# Side-chain swaps in a nanobody against a flavin reductase-like protein

The target is a flavin reductase-like domain-containing protein. Its site spans a helix bearing Gln6, Arg9 and Arg10, strands and loops around Thr35, Gly54 and His128, a stretch from Arg83 to Lys92, and a segment from Phe148 to Tyr153.

Target sequence: MGMDSQELRRVMGHFATGVTVVTTRDKDGNPSGLTVNAFNSLSINPPLALICIGKAAECYSLFEESGVFAANLLSEEQEELSRRFATKGIEKFAGVKWRKGQNDVPLLDGAIGYIECKIINQYDGGDHTIYIGEIVNATAADDRPLLFFNGRYRRLSRQEE

Starting nanobody: EVQLLESGGGLVQPGGSLRLSCAASGRTISDYNLAWFRQAPGKERELVSEINIGGSTNYADSVKGRFTISRDNSKNTLYLQMNSLKPEDTAVYYCNAADGWTTIDGQYWGQGTLVTVSS

This is the structural model for those sequences.
């Protein structure tokens, strides 16, 4: 029995997540990336994370080609950046401030955290590929995250005290 | 892939009304979180209203009580009813469809329709 695609999307949207832009590069160092909420911590020893990348993504082939990625954990001020990196067929990096991290992975200015990885394994996941990254560098800032829940970007409620 | 085409823009006096339409083809709009954005000259694009897959709606503060988002799945069309229009509503209005599944790499945009509110 197959689930209806619309119902599956609706139900799965009730699992609130942070939002990342996952960045990678081509062999010449040109940056690429896409918006991903299928990111998770995996292991402390060794330090591992995972991402799920759709096989239809424009930059899909670059993950295996470069063997590296960074998860840029977005701040609540970066909703437009998230929408930008979720849009196909545009020059995603035009006008976007970024710098090189470990292994020349692009790091997008203004994120609340950066998790830089070398890909050590990949697994078939149907219409996605699961990539396992060994974390080679991780940093964070004390700032408020961009959230995604039930088809909408959300923000943490504000506490006065 | 879904293709989106906006229509219904035009010139209207303050206090007037317009109804924008966004006709979709290629895939059914029922699979997407849908939204209207607008961009005034020299400004950043901003969210006006959204309706999620489940039918829940949200509005920018500047348009609450004046604008109503709706969809008609049988016509594969998203609508924005704009009432009590103000000069500050002048902008190009864009339809957006977003597939928010695991990889948020499926946002689709229309070409836009111009709304001008002036006396």
């Amino acid at each position: 029995m197959g689930m209806d695609s619309q119902e599956l999307r609706r139900v799965m949207g009730h699992f609130a997540t942070g939002v990342t832009v996952v960045t990678t590069r081509d062999k010449d160092g040109n940056p690429s990336g896409l918006t991903v909420n299928a990111f998770n911590s995996l292991s402390i020893n060794p330090p591992l994370a995972l991402i799920c990348i759709g096989k239809a993504a424009e930059c899909y082939s670059l993950f295996e080609e470069s063997g590296v990625f960074a998860a840029n954990l977005l701040s609540e001020e970066q909703e437009e950046l998230s929408r930008r990196f979720a849009t196909k067929g545009i020059e995603k990096f035009a006008g976007v401030k970024w710098r090189k991290g470990q292994n020349d992975v692009p790091l997008l200015d203004g994120a609340i955290g950066y998790i830089e990885c070398k890909i050590i394994n990949q697994y078939d996941g149907g219409d996605h590929t699961i990539y396992i990254g060994e974390i080679v560098n991780a940093t964070a800032a004390d700032d408020r995250p961009l959230l995604f829940f039930n088809g909408r970007y959300r923000r943490l409620s504000r506490q006065e005290e | 892939e879904v293709q989106l085409l906006e229509s219904g823009g035009g010139l209207v006096q303050p206090g007037g009304s317009l109804r924008l339409s966004c006709a979709a083809s290629g895939r059914t709009i029922s699979d997407y979180n849908l939204a209207w954005f607008r961009q005034a000259p020299g400004k950043e694009r901003e969210l006006v209203s959204e309706i999620n897959i489940g039918g829940s709606t949200n509005y920018a503060d500047s348009v609450k009580g004046r604008f109503t988002i709706s969809r008609d799945n049988s016509k594969n069309t998203l609508y924005l009813q704009m009432n009590s229009l103000k000069p500050e509503d002048t902008a190009v209005y864009y339809c957006n469809a977003a597939d928010g599944w695991t990889t948020i790499d499926g946002q689709y945009w229309g070409q836009g329709t111009l709304v001008t509110v002036s006396s």

All structures and binding effects described here are computed, and none has been measured. Numbering is sequential along each chain and follows no antibody scheme.

Initially, the binder's CDR1 lies by the target's first helix, CDR2 meets target Arg152, and CDR3 runs across the rest of the site. Each design makes swaps in the baseline, the best binder up to that point, and is compared with it.

## Glu50Gln and Thr103Asn

Combining Glu50Gln with Thr103Asn is computed to be neutral, so the baseline stays. In CDR2, Gln50 still rests against target Arg152 but loses the salt bridge. In CDR3, Asn103 trades hydrogen bonds with target Cys52 and His128 for one with Asn37. Binder Gln107 gains a bond to target Tyr153, which may offset the losses.

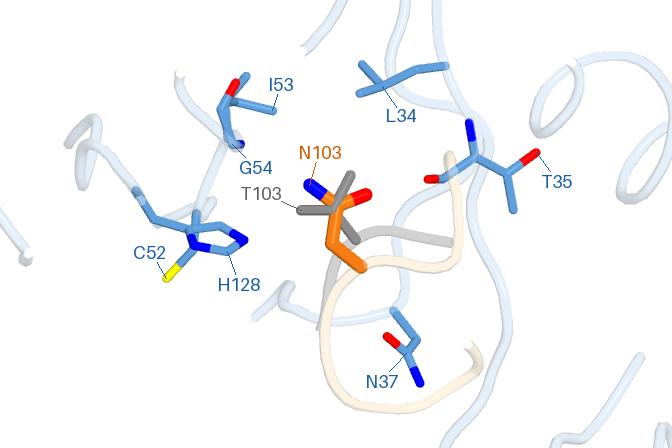
Thr103Asn near target Asn37, Cys52 and His128, with the old side chain gray, the new one orange and target residues blue. Here and below, any dashes link polar atoms that lie close in one sampled model; the text goes by what most predictions agree on, which may be fewer bonds.

## Asn52Glu and Gln107Asn

Asn52Glu with Gln107Asn is computed to be strongly unfavorable and is dropped. In the baseline, Asn52 hydrogen-bonds to the backbone of target Asn150, and Gln107 lies against target Arg83 and Ala86. The new complex cannot be placed reliably, so the cause is uncertain.

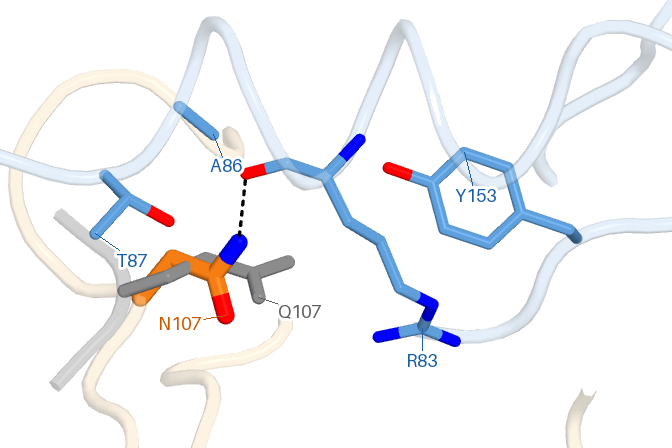
Gln107Asn with target Arg83, Ala86, Thr87 and Tyr153.

## Asn52Asp and Asp99Tyr

The computed effect of Asn52Asp and Asp99Tyr is strongly unfavorable, and neither is kept. No trustworthy binding geometry emerges. Aspartate lacks the amide hydrogens that Asn52 probably offers to target Asn150, and tyrosine cannot reproduce Asp99's salt bridge with target Arg9. Either loss could matter.

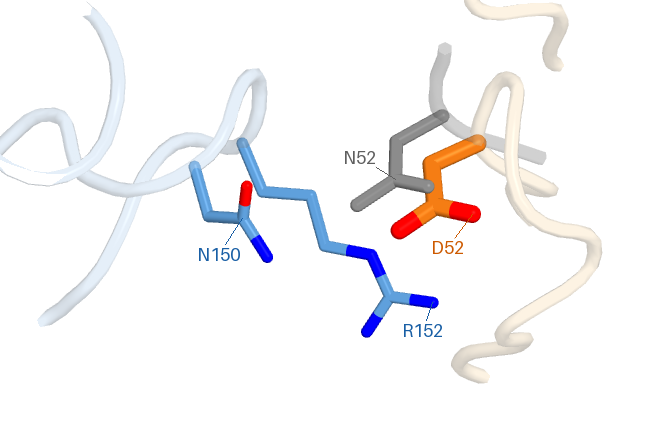
Asn52Asp beside target Asn150 and Arg152.

## Ser30Leu, Glu50Tyr, Ser56Trp and Thr102Pro

Together, Ser30Leu, Glu50Tyr, Ser56Trp and Thr102Pro are computed to be strongly unfavorable, leaving the baseline in place. The pose is again too uncertain to interpret. Bulky rings replace both polar partners of target Arg152, and proline removes a backbone NH where Thr102 bonded to target Asn37 and Ala38, so several causes are plausible.

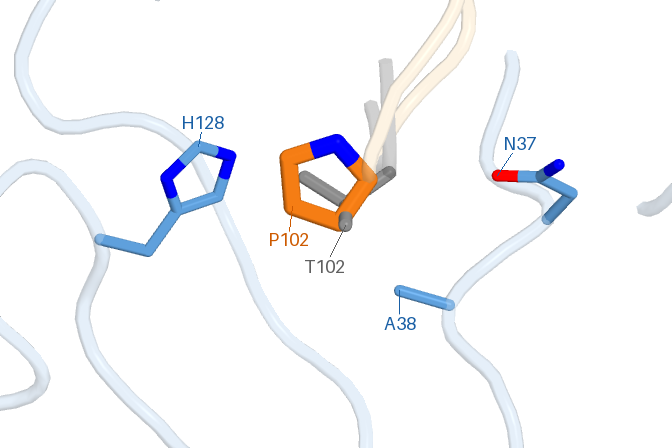
Thr102Pro with target Asn37, Ala38 and His128.

## Thr103Asn and Ile104Asp

Thr103Asn paired with Ile104Asp is computed to be favorable and becomes the baseline. Asn103 settles against target Thr35. Ile104 touched target Thr35, Asn37 and Phe148, whereas Asp104 hydrogen-bonds to the target's Gly54 backbone. Binder Asp105 gains a bond to the backbone of target Glu58, while Thr102 loses its bond to target Ala38. The loop appears to reseat in a way that suits polar residues.

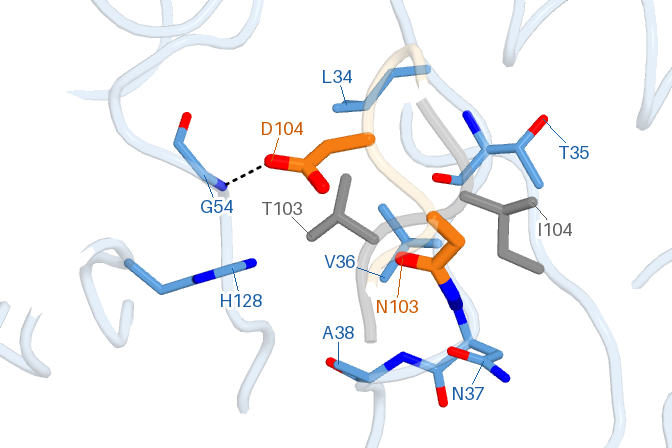
Thr103Asn and Ile104Asp among target Thr35, Asn37, Gly54 and His128.

## Thr102Asn and Gln107Leu

The design with Thr102Asn and Gln107Leu is computed to be favorable, and both swaps carry forward. Position 102 makes only faint contact before and after. Leu107 gives up target Thr87 but keeps Arg83 and the backbone bond to Ala86. Leucine may suit the nonpolar surface formed by that alanine and the arginine's carbon chain, though its contribution is not isolated.

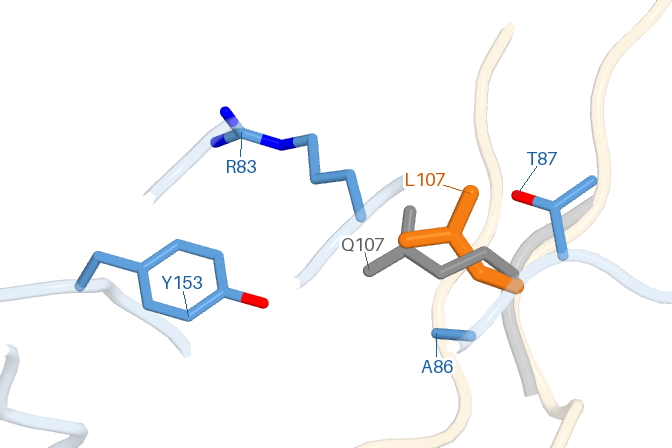
Gln107Leu beside target Arg83, Ala86 and Thr87.

## Arg27Glu, Glu50Asp, Ala98Phe and Asp104Ser

Arg27Glu, Glu50Asp, Ala98Phe and Asp104Ser are jointly computed to be favorable, giving a new baseline. Glu27 has no stable contact but removes a positive charge near target Arg9. Asp50 preserves the salt bridge to target Arg152, and Phe98 reaches target Phe148, which alanine did not. Ser104 exchanges bonds with target Gly54 and His128 for contact with Ala56, while the binder's Asn102 backbone now bonds to that histidine. Less repulsion and added aromatic contact could both help.

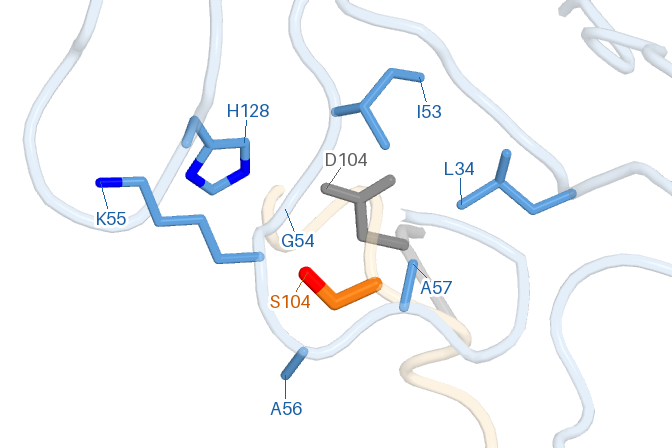
Asp104Ser near target Gly54, Ala56 and His128.

## Ile51Thr and Asn102Asp

Ile51Thr with Asn102Asp is computed to make little difference and is not adopted. Position 51 only grazes target Arg152 in either form. Asp102 keeps the bond to target His128, probably because it comes from the binder's backbone.

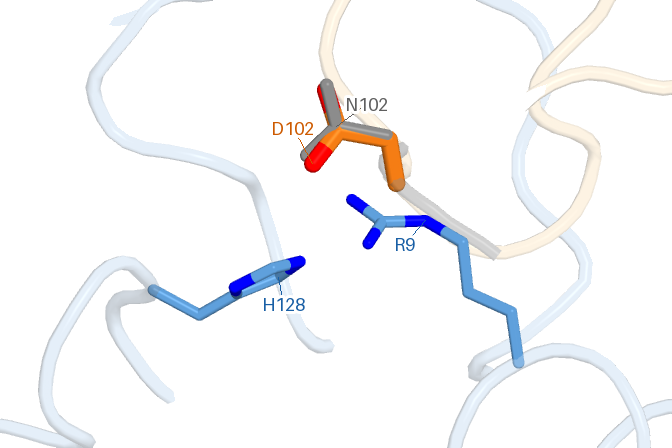
Asn102Asp with target Arg9 and His128.

## Gly100Gln and Trp101Ser

For Gly100Gln and Trp101Ser, the computed effect is neutral, and the baseline stands. Ser101 loses tryptophan's contact with target Met12, while Gln100 rests against target Asn37 and Phe148, which glycine only brushed. The changes may cancel, but a large ring at 101 appears dispensable in this pairing.

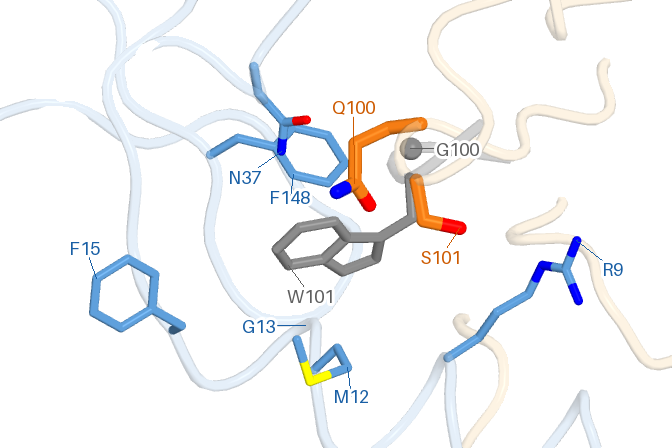
Trp101Ser and Gly100Gln near target Met12, Asn37 and Phe148.

## Ile53Thr and Leu107Val

Ile53Thr plus Leu107Val is computed to be strongly unfavorable and is set aside. The binder's Ile53 lay across target Gln6, Arg9 and Arg10, whereas Thr53 makes just a backbone bond to Gln6. Val107 touches target Ala86 and Thr87 but loses Arg83. Both smaller side chains probably cover the target less well.

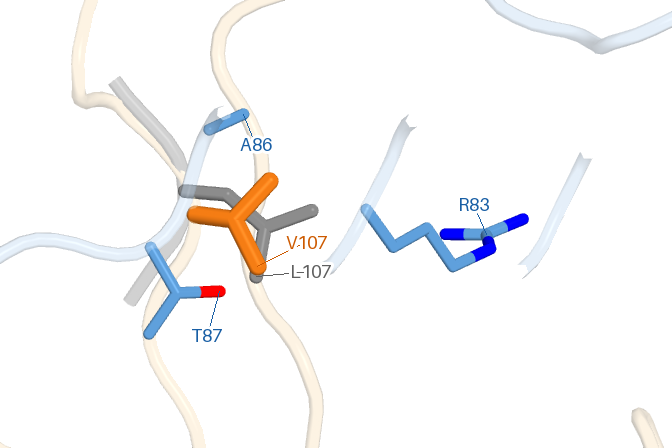
Leu107Val with target Arg83, Ala86 and Thr87.

## Ile53Phe, Gly54Arg, Ser56Arg and Phe98Tyr

The combination of Ile53Phe, Gly54Arg, Ser56Arg and Phe98Tyr is computed to be strongly unfavorable and is discarded. Phe53 keeps the helix contacts. Arg54 forms a salt bridge with target Glu7 but sits near Arg10. Arg56 loses serine's hydrogen bonds to target Arg152, and Tyr98 loses target Phe148. Added positive charge likely fits poorly among these arginines.

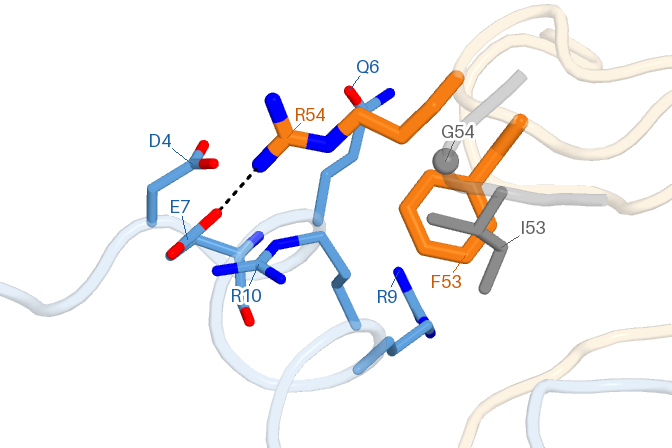
Ile53Phe and Gly54Arg by target Gln6, Glu7, Arg9 and Arg10.

## Asp50Tyr, Asn52Thr, Ser104Leu and Leu107Tyr

Asp50Tyr, Asn52Thr, Ser104Leu and Leu107Tyr give a design computed to be strongly unfavorable, so none is retained. Tyr50 replaces the salt bridge to target Arg152 with a hydrogen bond, and Thr52 loses the bond to target Asn150. Leu104 moves from target Ala56 to Thr35 and Phe148, resembling the original isoleucine. Tyr107 adds a bond to target Arg83, apparently too little to offset the disturbance to both loops.

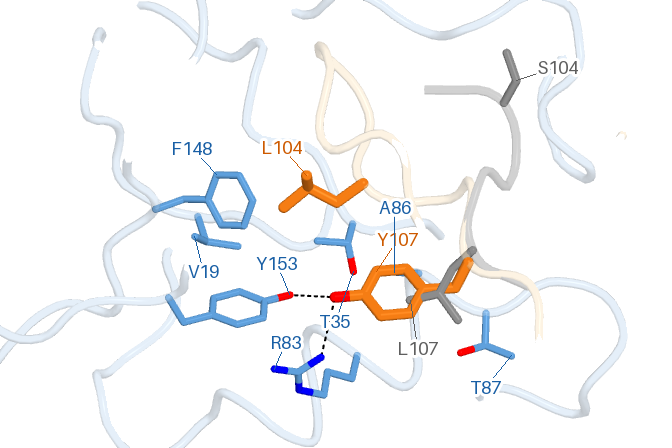
Ser104Leu and Leu107Tyr with target Thr35, Arg83, Ala86 and Phe148, the old binder overlaid on the new pose.

## Asn58Asp and Leu107Phe

Asn58Asp with Leu107Phe is computed to be unfavorable, and the baseline holds. Position 58 stays at the fringe of target Arg152, gaining no salt bridge. Phe107 keeps leucine's contacts and adds target Thr87, while binder Asn102 loses its bond to target His128. These small shifts do not clearly explain the result.

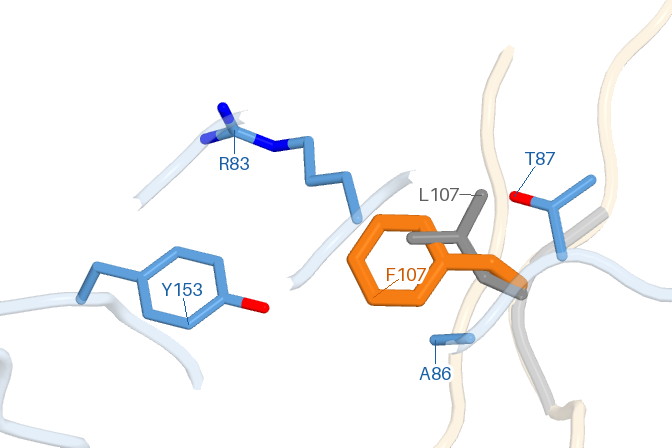
Leu107Phe near target Arg83, Ala86 and Thr87.

## Asn103Met, Asp105Val, Gly106Leu and Leu107Tyr

In CDR3, Asn103Met, Asp105Val, Gly106Leu and Leu107Tyr are computed to be strongly unfavorable and are dropped. Met103 shifts from target Val36, Asn37 and Gly54 to Ala38 and Cys52. Val105 loses the salt bridge to target Lys92, and Leu106 loses glycine's backbone bond to target Ala86. Tyr107 gains a bond to target Tyr153, but the more hydrophobic loop seems to forfeit its polar anchors.

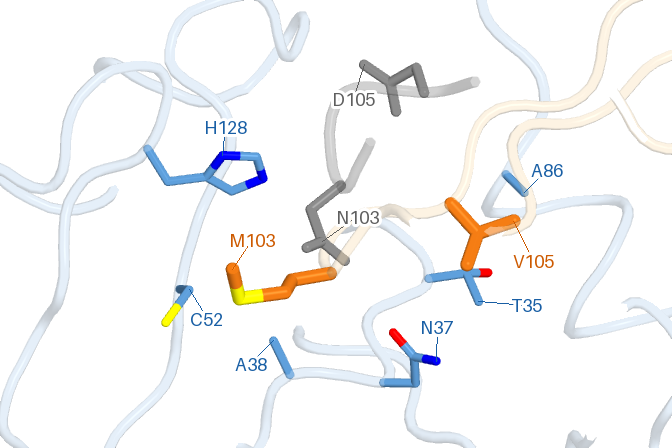
Asn103Met and Asp105Val with target Thr35, Ala38, Cys52 and Ala86, the old binder overlaid on the new pose.

## Asp50Glu and Ile53Leu

Asp50Glu and Ile53Leu are computed to leave binding about the same and are not carried forward. Glu50 touches target Arg152 without a salt bridge, again suggesting that this bridge is optional. Leu53 still covers target Arg9 and Arg10 and bonds to Gln6 through its backbone, consistent with a conservative swap.

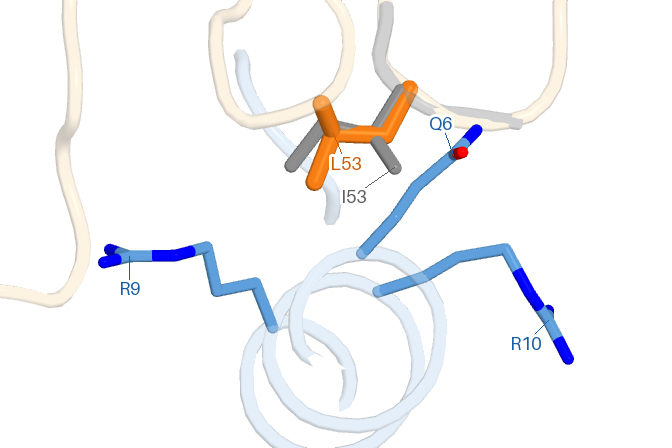
Ile53Leu against target Gln6, Arg9 and Arg10.

## Gly100Asp and Asp105Tyr

The pair Gly100Asp and Asp105Tyr is computed to be unfavorable and is not kept. Asp100 places a charge against nonpolar target Phe148. Tyr105 leaves target Glu58, Lys88 and Lys92 and only skims Thr35, Val36 and Ala86. The lost salt bridge is a plausible cost.

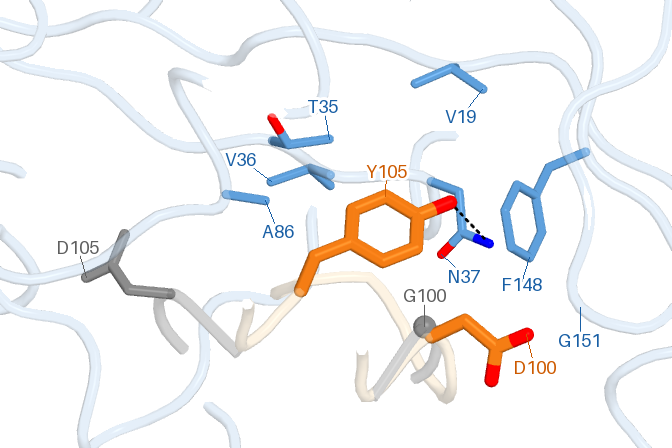
Asp105Tyr and Gly100Asp near target Thr35, Ala86 and Phe148, the old binder overlaid on the new pose.

## Asp31Gln, Thr57Asp, Asp99Trp and Asp105Leu

With Asp31Gln, Thr57Asp, Asp99Trp and Asp105Leu, the computed effect is strongly unfavorable, and the baseline remains. Gln31 and Trp99 still touch target Arg9, but their salt bridges to it are gone. Leu105 loses target Lys92, and Asp57 stays peripheral to target Arg152. Removing acids that paired with basic residues probably accounts for the decline.

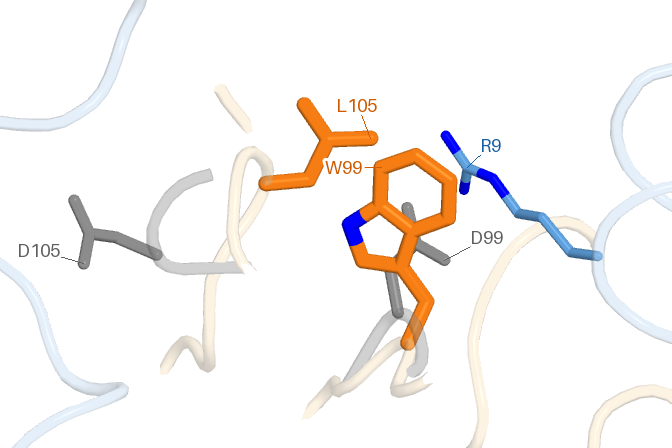
Asp105Leu and Asp99Trp with target Arg9, the old binder overlaid on the new pose.

## Asn33Ser and Asn103Thr

Asn33Ser alongside Asn103Thr is computed to be unfavorable, so neither is adopted. The shorter Ser33 largely withdraws from target Gly151. Thr103 bonds to target Cys52, Gly54 and His128, but the bond to Asn37 disappears, as does binder Asn102's bond to the histidine. The contacts do not reveal which swap is responsible.

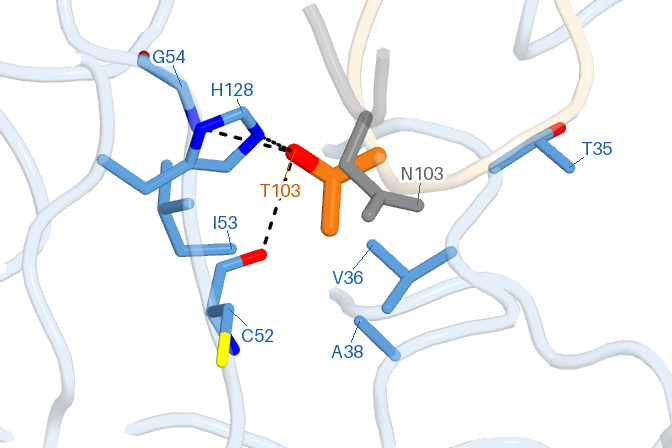
Asn103Thr among target Val36, Cys52, Gly54 and His128.

## The resulting nanobody

The best design carries Arg27Glu, Glu50Asp, Ala98Phe, Thr102Asn, Thr103Asn, Ile104Ser and Gln107Leu. It is computed to be much more favorable than the start, with a confidently predicted interface.

Final nanobody: EVQLLESGGGLVQPGGSLRLSCAASGETISDYNLAWFRQAPGKERELVSDINIGGSTNYADSVKGRFTISRDNSKNTLYLQMNSLKPEDTAVYYCNAFDGWNNSDGLYWGQGTLVTVSS

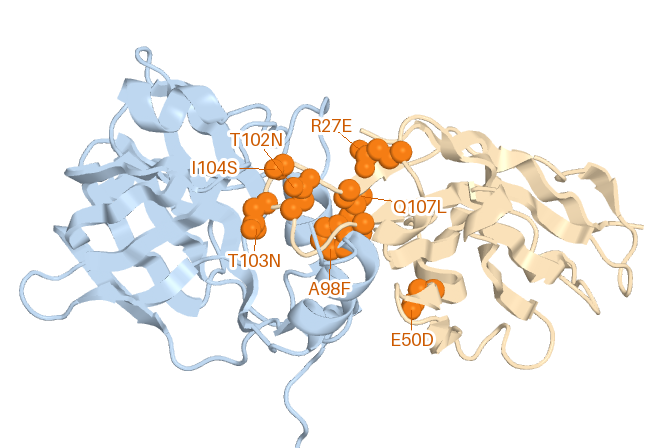
The whole final complex, with the target pale blue, the binder pale orange and side chains that differ from the start as orange spheres.

## What the target favors

Because every design combines swaps, preferences at single positions are inferences. The predictions favor binder acids facing the target's basic residues: Asp31 and Asp99 at Arg9, and Asp105 at Lys92. In CDR2, they favor Asn52 bonding to target Asn150 and Ser56 bonding to target Arg152. Binder position 50 accepts aspartate, glutamate or glutamine.

Nonpolar contact is favored at specific places: isoleucine or leucine at binder position 53 against the first helix, Phe98 against target Phe148, and Leu107 against target Arg83 and Ala86. Within CDR3, the predictions favor compact polar residues at 102 to 104, and Gly106 with its backbone bond to target Ala86.

The predictions argue against added positive charge near the target's arginines, aromatic rings at binder positions 50 and 56, replacing Asn52, making 107 shorter or aromatic, and trading the anchoring aspartates for hydrophobic side chains.